A glutamate on a loop is the most distinctive residue of this site, offering a binder both a charged side chain and backbone atoms for hydrogen bonding. It belongs to a gamma-butyrobetaine hydroxylase-like N-terminal domain-containing protein from Planctomycetia, of which the sequence here may be a single domain. All structures and effects of substitutions were computed, and none was measured.

Target: MDAPKSIEASRDDRELRITWNDGHQSAYGFKYLREQCQCAQCVDEITGELLLDPDSVPTDIQINDAKLVGNYALKIIWSNGHDTGLYTWIRLRELCHSSTGQQPPTGTDD

Starting antibody Fv: VH: QVQLQQSGAELVKPGASVKISCKASGYTFDFFLLNWVKQRPGKGLEWIGQILPGSGYTNYNGKFKGKATLTADKSSSTAYMQFSSLTSEDSAVYFCARFPLPGVPSRSYWGQGTTLTVSS VL: DIQMTQTTSSLSASLGDRVSISCRASQDIEKYLNWYQQKPDGTVKLLIHYASKLYSGVPSRFSGSGFGTDYSLTITNLEQEDIATYFCQQAILFPLTFGAGTKLEIK

Computed backbone of the complex, before any changes:
């Protein structure tokens, strides 16, 4: 899977926004995205079962830094110090399969 | 105990097709990328491609597009690699393997290898 | 595609020796480099990932170093079981690519 057309992080809306090469657009709330981390601290590498306690993730978590890794992934450094997470384009597209109706996490009414 | 058990050696003629299997046990097959690697004597290792069994998503080395087809059967936890239009250049040992993503703690497992001989 | 070059195809050394195996990438791979050991029976195991991180269960006499394009695997206090071929592999860009290997023999 090719890299997306654009990636934007909104601190105010607490969401990562991606435009894909096929024109699809997706948005991921920061807390949601942090909870979906598949690193060895967050999921069992044998079973895939969740090791991360979702209640340990702050509702106001932010992305401190994000870096492209090669041609296939985004590495995210979170404001709570978690920095072992890689999100492949395959994974991000899987997460957005049902995201076409996803609202920004800020709850804006207009 | 994680195990990747591959099918046995194959002796085939040029122009034929062959399907090599890799049965996974001891881990959740659907959740982790499975890679295929070619090794010819004295030629080192070549990455063929990978499959994510849960979704069926595949990614191929361009050298092997149209030559190799990767599939997975979730119900039997078995991955397959099928070759078409075999030539003597396809004679090699083929491995299935789980590679970690770099920079993330991860486990690595290799099958025992499957020898493919293409001979007239 | 990123070419991985191991210029030394074979090494001969004595028990107890220290050896280093070099691996060079055709472009910066940002330490996304793995080292594998293939025993004479064909068995392959990961030794090192991310250039220098020792894989679980691997003896501490194995170590990795490097950055940018230049990497090395160092084995100290060589033992008989270290007879193998050692491959480097970059994992920053698809297609993933391997070095041609360095065969280690104990004389």
């Amino acid at each position: 899977m090719d890299a997306p057309k654009s990636i934007e992080a909104s601190r105010d809306d607490r969401e990562l926004r991606i435009t894909w090469n096929d024109g699809h657009q997706s948005a991921y709330g920061f807390k949601y995205l942090r909870e979906q981390c598949q690193c060895a601290q967050c999921v069992d590498e044998i079973t895939g079962e969740l090791l991360l306690d979702p209640d340990s993730v702050p509702t106001d978590i932010q992305i401190n830094d994000a870096k492209l890794v090669g041609n296939y992934a985004l590495k995210i450094i979170w404001s709570n110090g978690h920095d072992t997470g890689l999100y492949t384009w395959i994974r991000l597209r899987e997460l957005c399969h049902s995201s076409t109706g996803q609202q920004p996490p800020t709850g804006t009414d207009d | 105990q994680v195990q990747l058990q591959q099918s046995g050696a194959e002796l085939v003629k040029p122009g034929a097709s062959v399907k090599i299997s890799c049965k996974a046990s001891g881990y959740t097959f659907d959740f982790f990328l499975l890679n295929w690697v070619k090794q010819r004597p004295g030629k080192g290792l070549e990455w063929i491609g990978q499959i994510l069994p849960g979704s069926g998503y595949t990614n191929y080395n361009g050298k092997f597009k149209g030559k190799a087809t990767l599939t997975a059967d979730k119900s039997s936890s078995t991955a397959y690699m099928q070759f078409s239009s075999l030539t003597s250049e396809d004679s090699a040992v083929y491995f299935c393997a789980r590679f970690p993503l770099p920079g993330v703690p991860s486990r690595s497992y290799w099958g025992q290898g499957t020898t493919l001989t293409v001979s007239s | 595609d990123i070419q991985m070059t191991q210029t030394t195809s074979s090494l001969s050394a004595s028990l107890g020796d220290r050896v280093s195996i070099s691996c060079r990438a055709s472009q910066d791979i940002e330490k996304y480099l793995n080292w594998y050991q293939q025993k004479p029976d064909g068995t392959v195991k990961l030794l090192i990932h991310y250039a220098s991180k020792l894989y679980s269960g691997v003896p501490s006499r194995f170590s990795g170093s490097g950055f940018g394009t230049d990497y090395s695997l160092t084995i100290t206090n060589l033992e008989q079981e270290d007879i193998a071929t050692y491959f480097c592999q970059q994992a920053i860009l698809f297609p993933l690519t391997f070095g041609a290997g360095t065969k280690l023999e104990i004389k």

Numbering runs sequentially along each chain. Antibody residues are marked VH or VL, and unmarked residues belong to the target.

At the start, that glutamate, Glu45, formed a salt bridge with VH Arg107 and hydrogen bonds with VH Arg98 and VH Ser106. CDR-H1 lay along Glu45 to Gly48, CDR-H2 covered Ile90, and VL met Val69 to Tyr72. Each mutant was compared with its parent, the best design up to that point.

## Mutant 1: VH 32 and 101

VH Phe32→Tyr with VH Leu101→Gly made computed binding go down. In the parent, VH Phe32 rested against Glu45 and Ile46, while VH Leu101 grazed Tyr72 and Thr88. The mutant could not be placed reliably, leaving the cause uncertain.

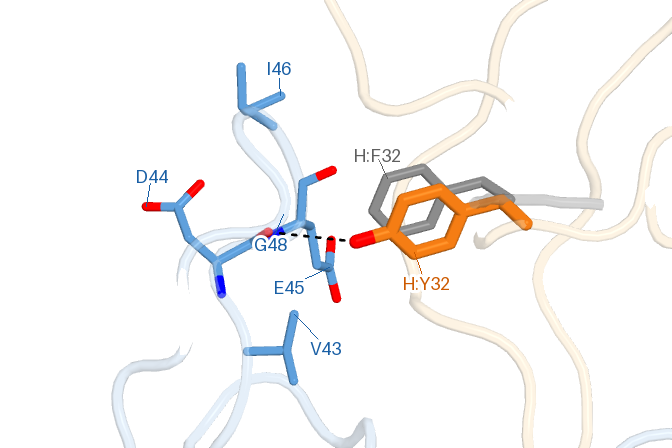
VH Phe32→Tyr near Glu45 and Ile46, with the old side chain gray, the new one orange and target residues blue. Here and below, any dashes link polar atoms that lie close in one sampled model; the text goes by what most predictions agree on, which may be fewer bonds.

## Mutant 2: VH 105

With VH Pro105→Ser, computed binding rose sharply. The CDR-H3 proline had leaned on Ala40, whereas serine hydrogen-bonded to Glu45. VH Ser106 gained a further bond to Glu45, and VH Gly103 a backbone bond to Leu86. A hydroxyl and a freer backbone probably fitted the loop better to the carboxylate. This mutant became the parent.

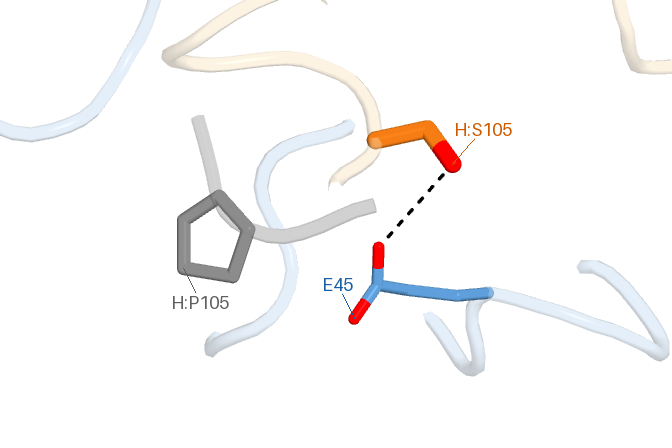
VH Pro105→Ser beside Glu45, with the old binder laid onto the new pose.

## Mutant 3: VH 27

VH Tyr27→Phe left computed binding essentially unchanged, and the parent was kept. Either CDR-H1 ring lay against Ile46, suggesting that the hydroxyl contributed little.

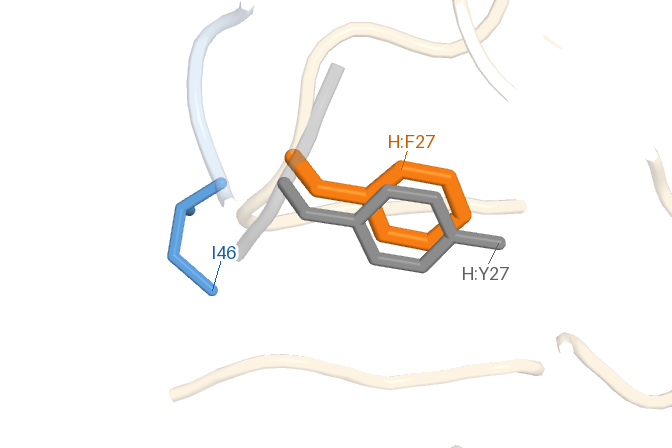
VH Tyr27→Phe beside Ile46.

## Mutant 4: VH 98

Computed binding fell steeply with VH Arg98→Leu. Leucine could not replace the arginine's hydrogen bond to the Glu45 backbone, although VH Arg107 picked one up. CDR-H1 also lost contacts with Ile46 and Thr47, so the arginine may have helped seat that neighboring loop.

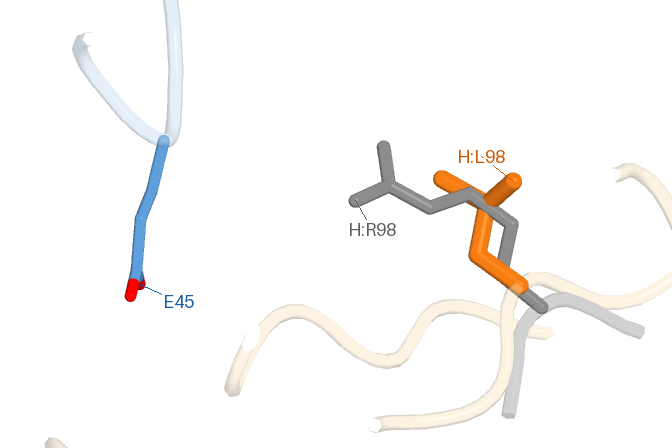
VH Arg98→Leu near Glu45.

## Mutant 5: VH 27 and 55

Pairing VH Tyr27→Asp with VH Ser55→Tyr sent computed binding far down. The first replaced the ring against Ile46 with a charge, and the second added bulk beside Glu94. Either could have been unfavorable, but the mutant's placement was too uncertain to tell.

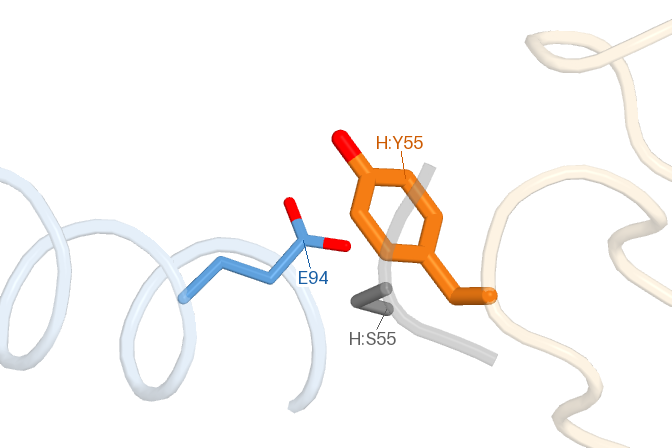
VH Ser55→Tyr near Glu94.

## Mutant 6: VH 102 and VL 93

VH Pro102→Leu and VL Leu93→Gln together lowered computed binding. Both residues at VH 102 only brushed Leu86, but the adjacent VH Gly103 lost its backbone bond to it. In CDR-L3, glutamine kept the leucine's contact with Asn71 but not with Gly70. Either loss may have mattered.

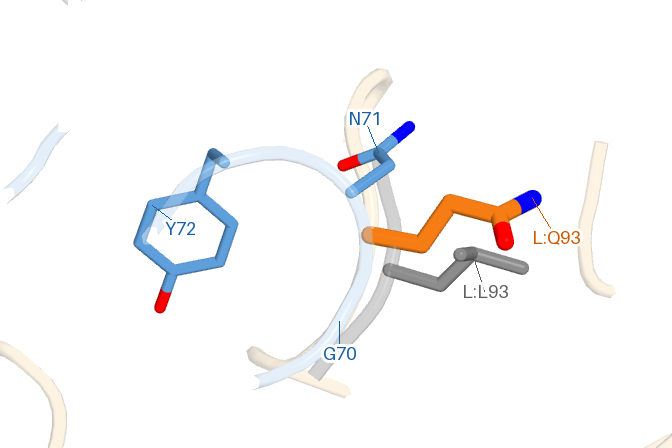
VL Leu93→Gln beside Gly70, Asn71 and Tyr72.

## Mutant 7: VH 54 and 101

Computed binding also declined with VH Gly54→Pro plus VH Leu101→Phe. Proline, like glycine, hardly reached Glu94, and phenylalanine met Tyr72 as leucine had. The contacts did not explain the decline.

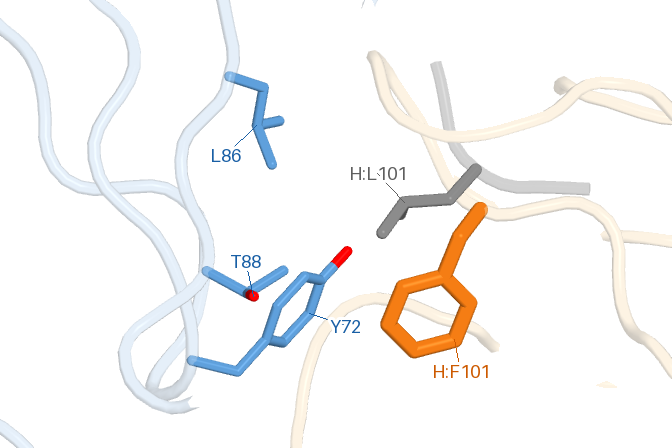
VH Leu101→Phe near Tyr72, Leu86 and Thr88.

## Mutant 8: VL 94

VL Phe94→Met raised computed binding and was carried forward. Both CDR-L3 residues touched Tyr72 and bonded to Asn71 through their backbone, so the contacts offered no clear reason. The flexible methionine may simply have fitted better than a rigid ring.

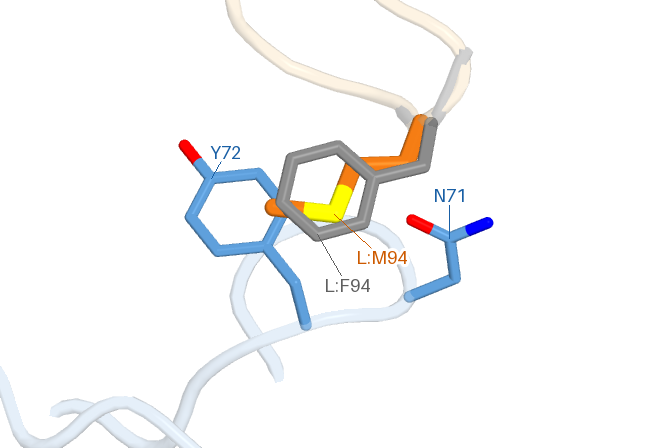
VL Phe94→Met beside Asn71 and Tyr72.

## Mutant 9: VH 52 and 98

The combination of VH Leu52→Lys and VH Arg98→Thr had little effect on computed binding and was not adopted. Lysine preserved the contact with Ile90 and added a salt bridge to Glu94, while threonine gave up the bond to the Glu45 backbone. The new bridge, with new hydrogen bonds from VH Thr28 and VH Ser55, may have offset that loss.

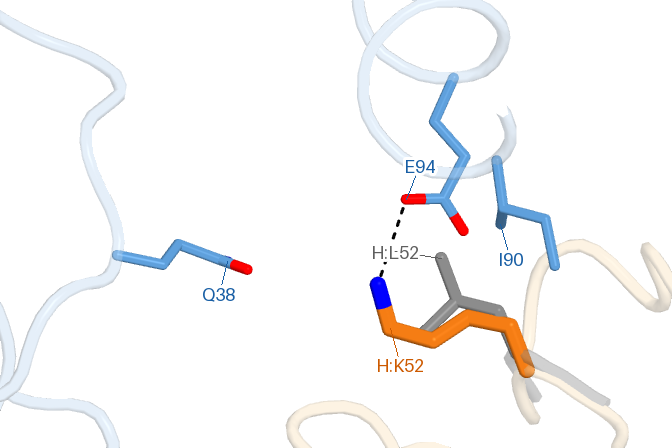
VH Leu52→Lys near Ile90 and Glu94.

## Mutant 10: VH 28, 30 and 57

With VH Thr28→Tyr, VH Asp30→Thr and VH Tyr57→Arg, computed binding went up. VH Tyr28 added a backbone bond to Glu45 and reached Gly48, while VH 30 remained out of steady contact. VH Arg57 gave up some of the tyrosine's packing but kept Ile90 and formed a salt bridge with Asp2, despite the like charge of nearby Arg93. No substitution could be credited alone, and all passed into the new parent.

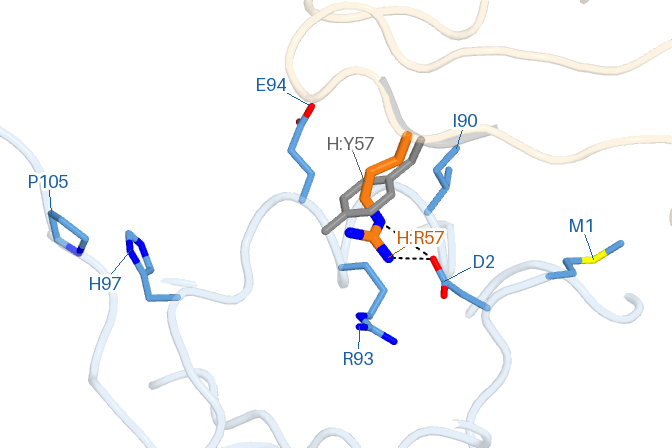
VH Tyr57→Arg near Met1, Asp2, Ile90, Arg93 and Glu94.

## Mutant 11: VH 108

Computed binding held level with VH Ser108→Asp, so the parent stayed. Neither residue engaged the target consistently, although neighboring contacts around Glu45 shifted.

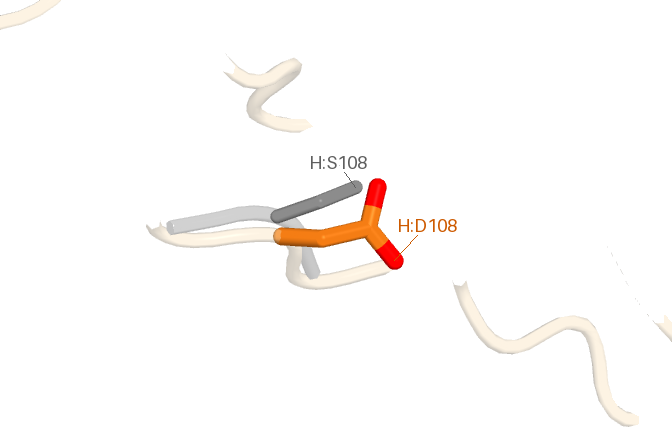
VH Ser108→Asp, with no target residue close enough to be drawn.

## Mutant 12: VL 94

VL Met94→Arg brought computed binding down. Arginine retained the bond to Asn71 and the contact with Tyr72, but lost the contact methionine had by now made with Met1. A charged group probably suited these nonpolar neighbors poorly.

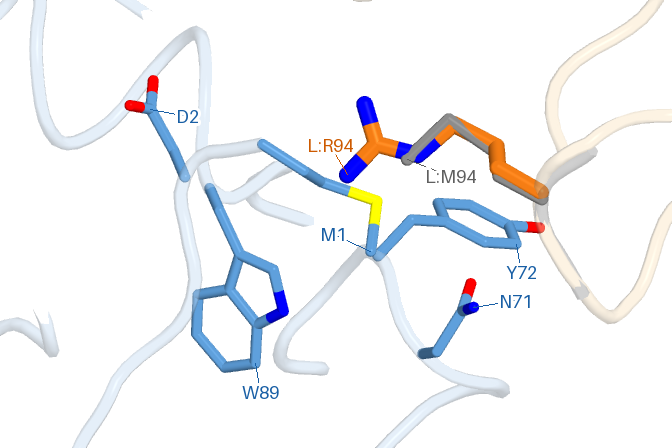
VL Met94→Arg near Met1, Asn71 and Tyr72.

## Mutant 13: VH 28 and 104, VL 94

A large drop in computed binding followed VH Tyr28→Thr, VH Val104→Ile and VL Met94→Arg. Threonine lost the backbone bond to Glu45, isoleucine reached Gln38 as well as Leu86, and arginine again lost Met1. Salt bridges from VH Arg57 and VH Arg98 also disappeared. The VL substitution, unfavorable alone, probably explained only part of the drop.

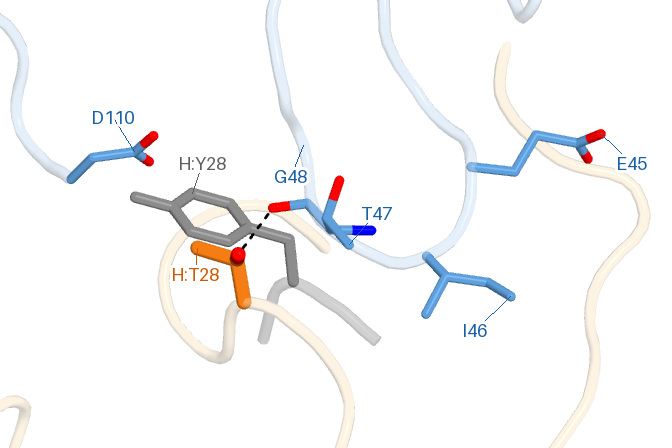
VH Tyr28→Thr beside Glu45, Ile46, Thr47 and Gly48.

## Mutant 14: VH 28, 31 and 57

Together, VH Tyr28→Leu, VH Phe31→Tyr and VH Arg57→Tyr reduced computed binding. Leucine touched only Gly48, without the backbone bonds to Glu45 and Ile46, and VH Tyr57 exchanged the Asp2 salt bridge for broader packing. These losses may have outweighed a new backbone bond from VH Tyr31 to Gln38.

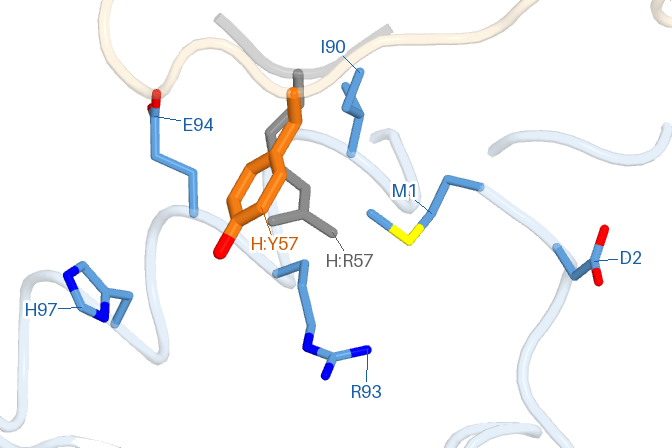
VH Arg57→Tyr near Met1, Asp2, Ile90, Arg93 and Glu94.

## Mutant 15: VH 28 and 31

Computed binding increased with VH Tyr28→Ser and VH Phe31→Thr, and the pair was carried forward. Serine kept the backbone bond to Ile46 and the contact with Thr47, while threonine only skimmed Gln38 and Val43, where the ring had rested. In CDR-H3, VH Gly103 and VH Val104 gained backbone bonds to Leu86 and Ala40, respectively. A slimmer CDR-H1 may have let that loop settle more favorably.

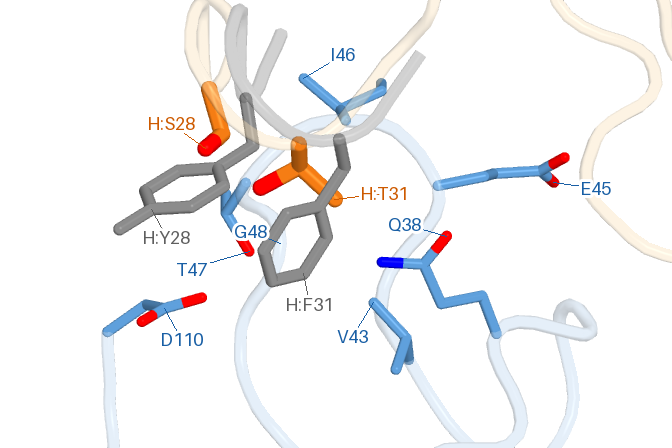
VH Tyr28→Ser and VH Phe31→Thr near Gln38, Val43 and Glu45 to Gly48.

## Mutant 16: VH 57, 103 and 107

VH Arg57→Lys, VH Gly103→Lys and VH Arg107→Lys jointly weakened computed binding. The lysines at VH 57 and VH 107 kept the charge but lost the salt bridges to Asp2 and Glu45, perhaps for want of arginine's reach and broad guanidinium group. VH Lys103 lost the bond to Leu86 and approached the similarly charged Lys75.

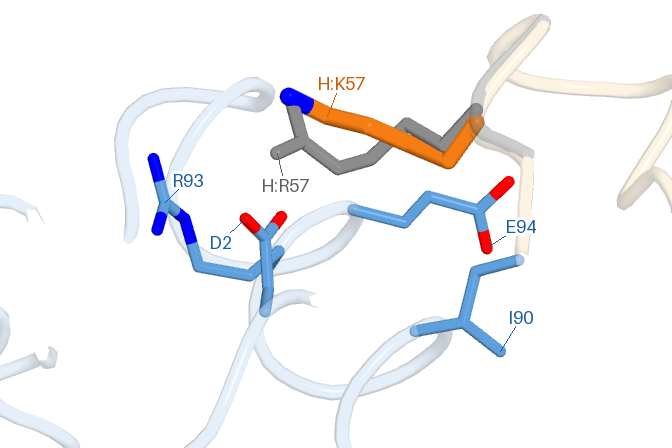
VH Arg57→Lys near Asp2, Ile90, Arg93 and Glu94.

## Mutant 17: VH 32 and 55

With VH Phe32→Lys and VH Ser55→Asn, computed binding went down heavily. Lysine abandoned the ring's contact with Glu45, and CDR-H1 lost its hold on Ile46 and Thr47. Asparagine bonded to the Ile90 backbone in place of serine's hydrogen bonds to Glu94. Both regions were disturbed, so neither substitution could be singled out.

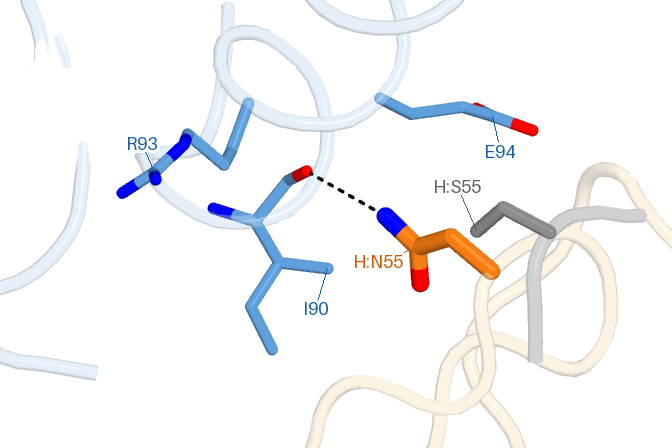
VH Ser55→Asn near Ile90, Arg93 and Glu94.

## Mutant 18: VH 103 and 106, VL 32

VH Gly103→Tyr, VH Ser106→His and VL Tyr32→Phe left computed binding about where it was, and the parent was retained. Tyrosine traded the Leu86 bond for contact with Lys75, histidine traded a bond to Glu45 for one to the Gln38 backbone, and phenylalanine still met Val69. Gains and losses apparently balanced.

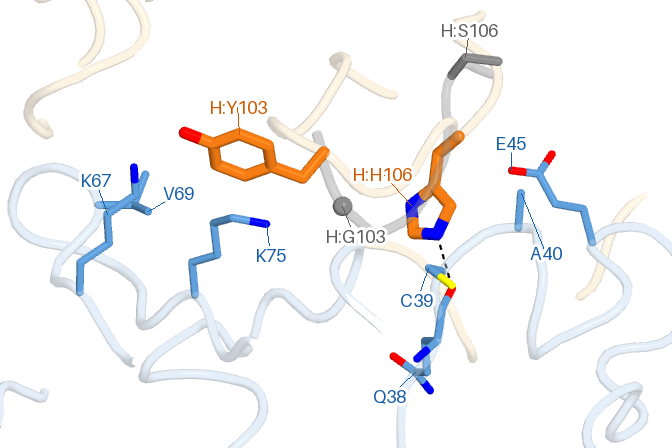
VH Gly103→Tyr and VH Ser106→His near Gln38, Cys39, Glu45 and Lys75.

## The resulting design

Mutant 15 was the best overall, with a confidently modelled interface and predicted binding far above the start. It carried VH Thr28→Ser, VH Asp30→Thr, VH Phe31→Thr, VH Tyr57→Arg, VH Pro105→Ser and VL Phe94→Met.

Final sequence: VH: QVQLQQSGAELVKPGASVKISCKASGYSFTTFLLNWVKQRPGKGLEWIGQILPGSGRTNYNGKFKGKATLTADKSSSTAYMQFSSLTSEDSAVYFCARFPLPGVSSRSYWGQGTTLTVSS VL: DIQMTQTTSSLSASLGDRVSISCRASQDIEKYLNWYQQKPDGTVKLLIHYASKLYSGVPSRFSGSGFGTDYSLTITNLEQEDIATYFCQQAILMPLTFGAGTKLEIK

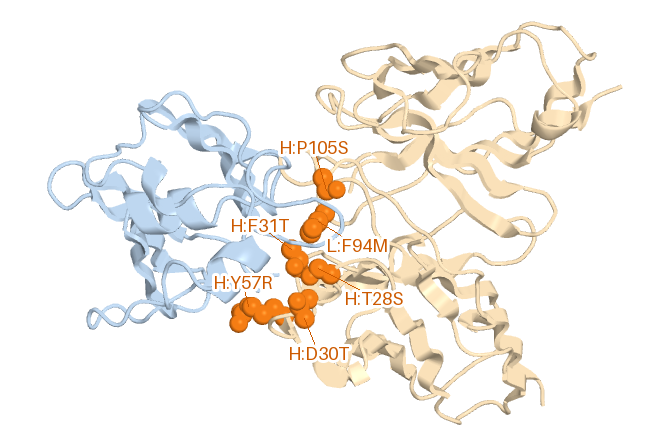
The final complex, with the target pale blue, the binder pale orange and side chains differing from the start as orange spheres.

The predictions favored surrounding Glu45 with hydrogen-bond donors: serine at VH 105 and arginine at VH 98 and VH 107. Along the same target loop, they favored aromatic rings at VH 27 and VH 32, small polar residues at VH 28 and VH 31, and a backbone bond to Ile46. Nearer Ile90, the preferred design used serine at VH 55 for Glu94 and arginine at VH 57 for Asp2. Tyr72 was best served by flexible nonpolar side chains, methionine at VL 94 and leucine at VH 101.

Single substitutions argued against proline at VH 105, leucine at VH 98 and arginine at VL 94. Less certainly, because they were tested only in combination, the predictions disfavored charges in place of the rings at VH 27 and VH 32, larger residues at VH 55, and lysine at VH 57, VH 103 or VH 107.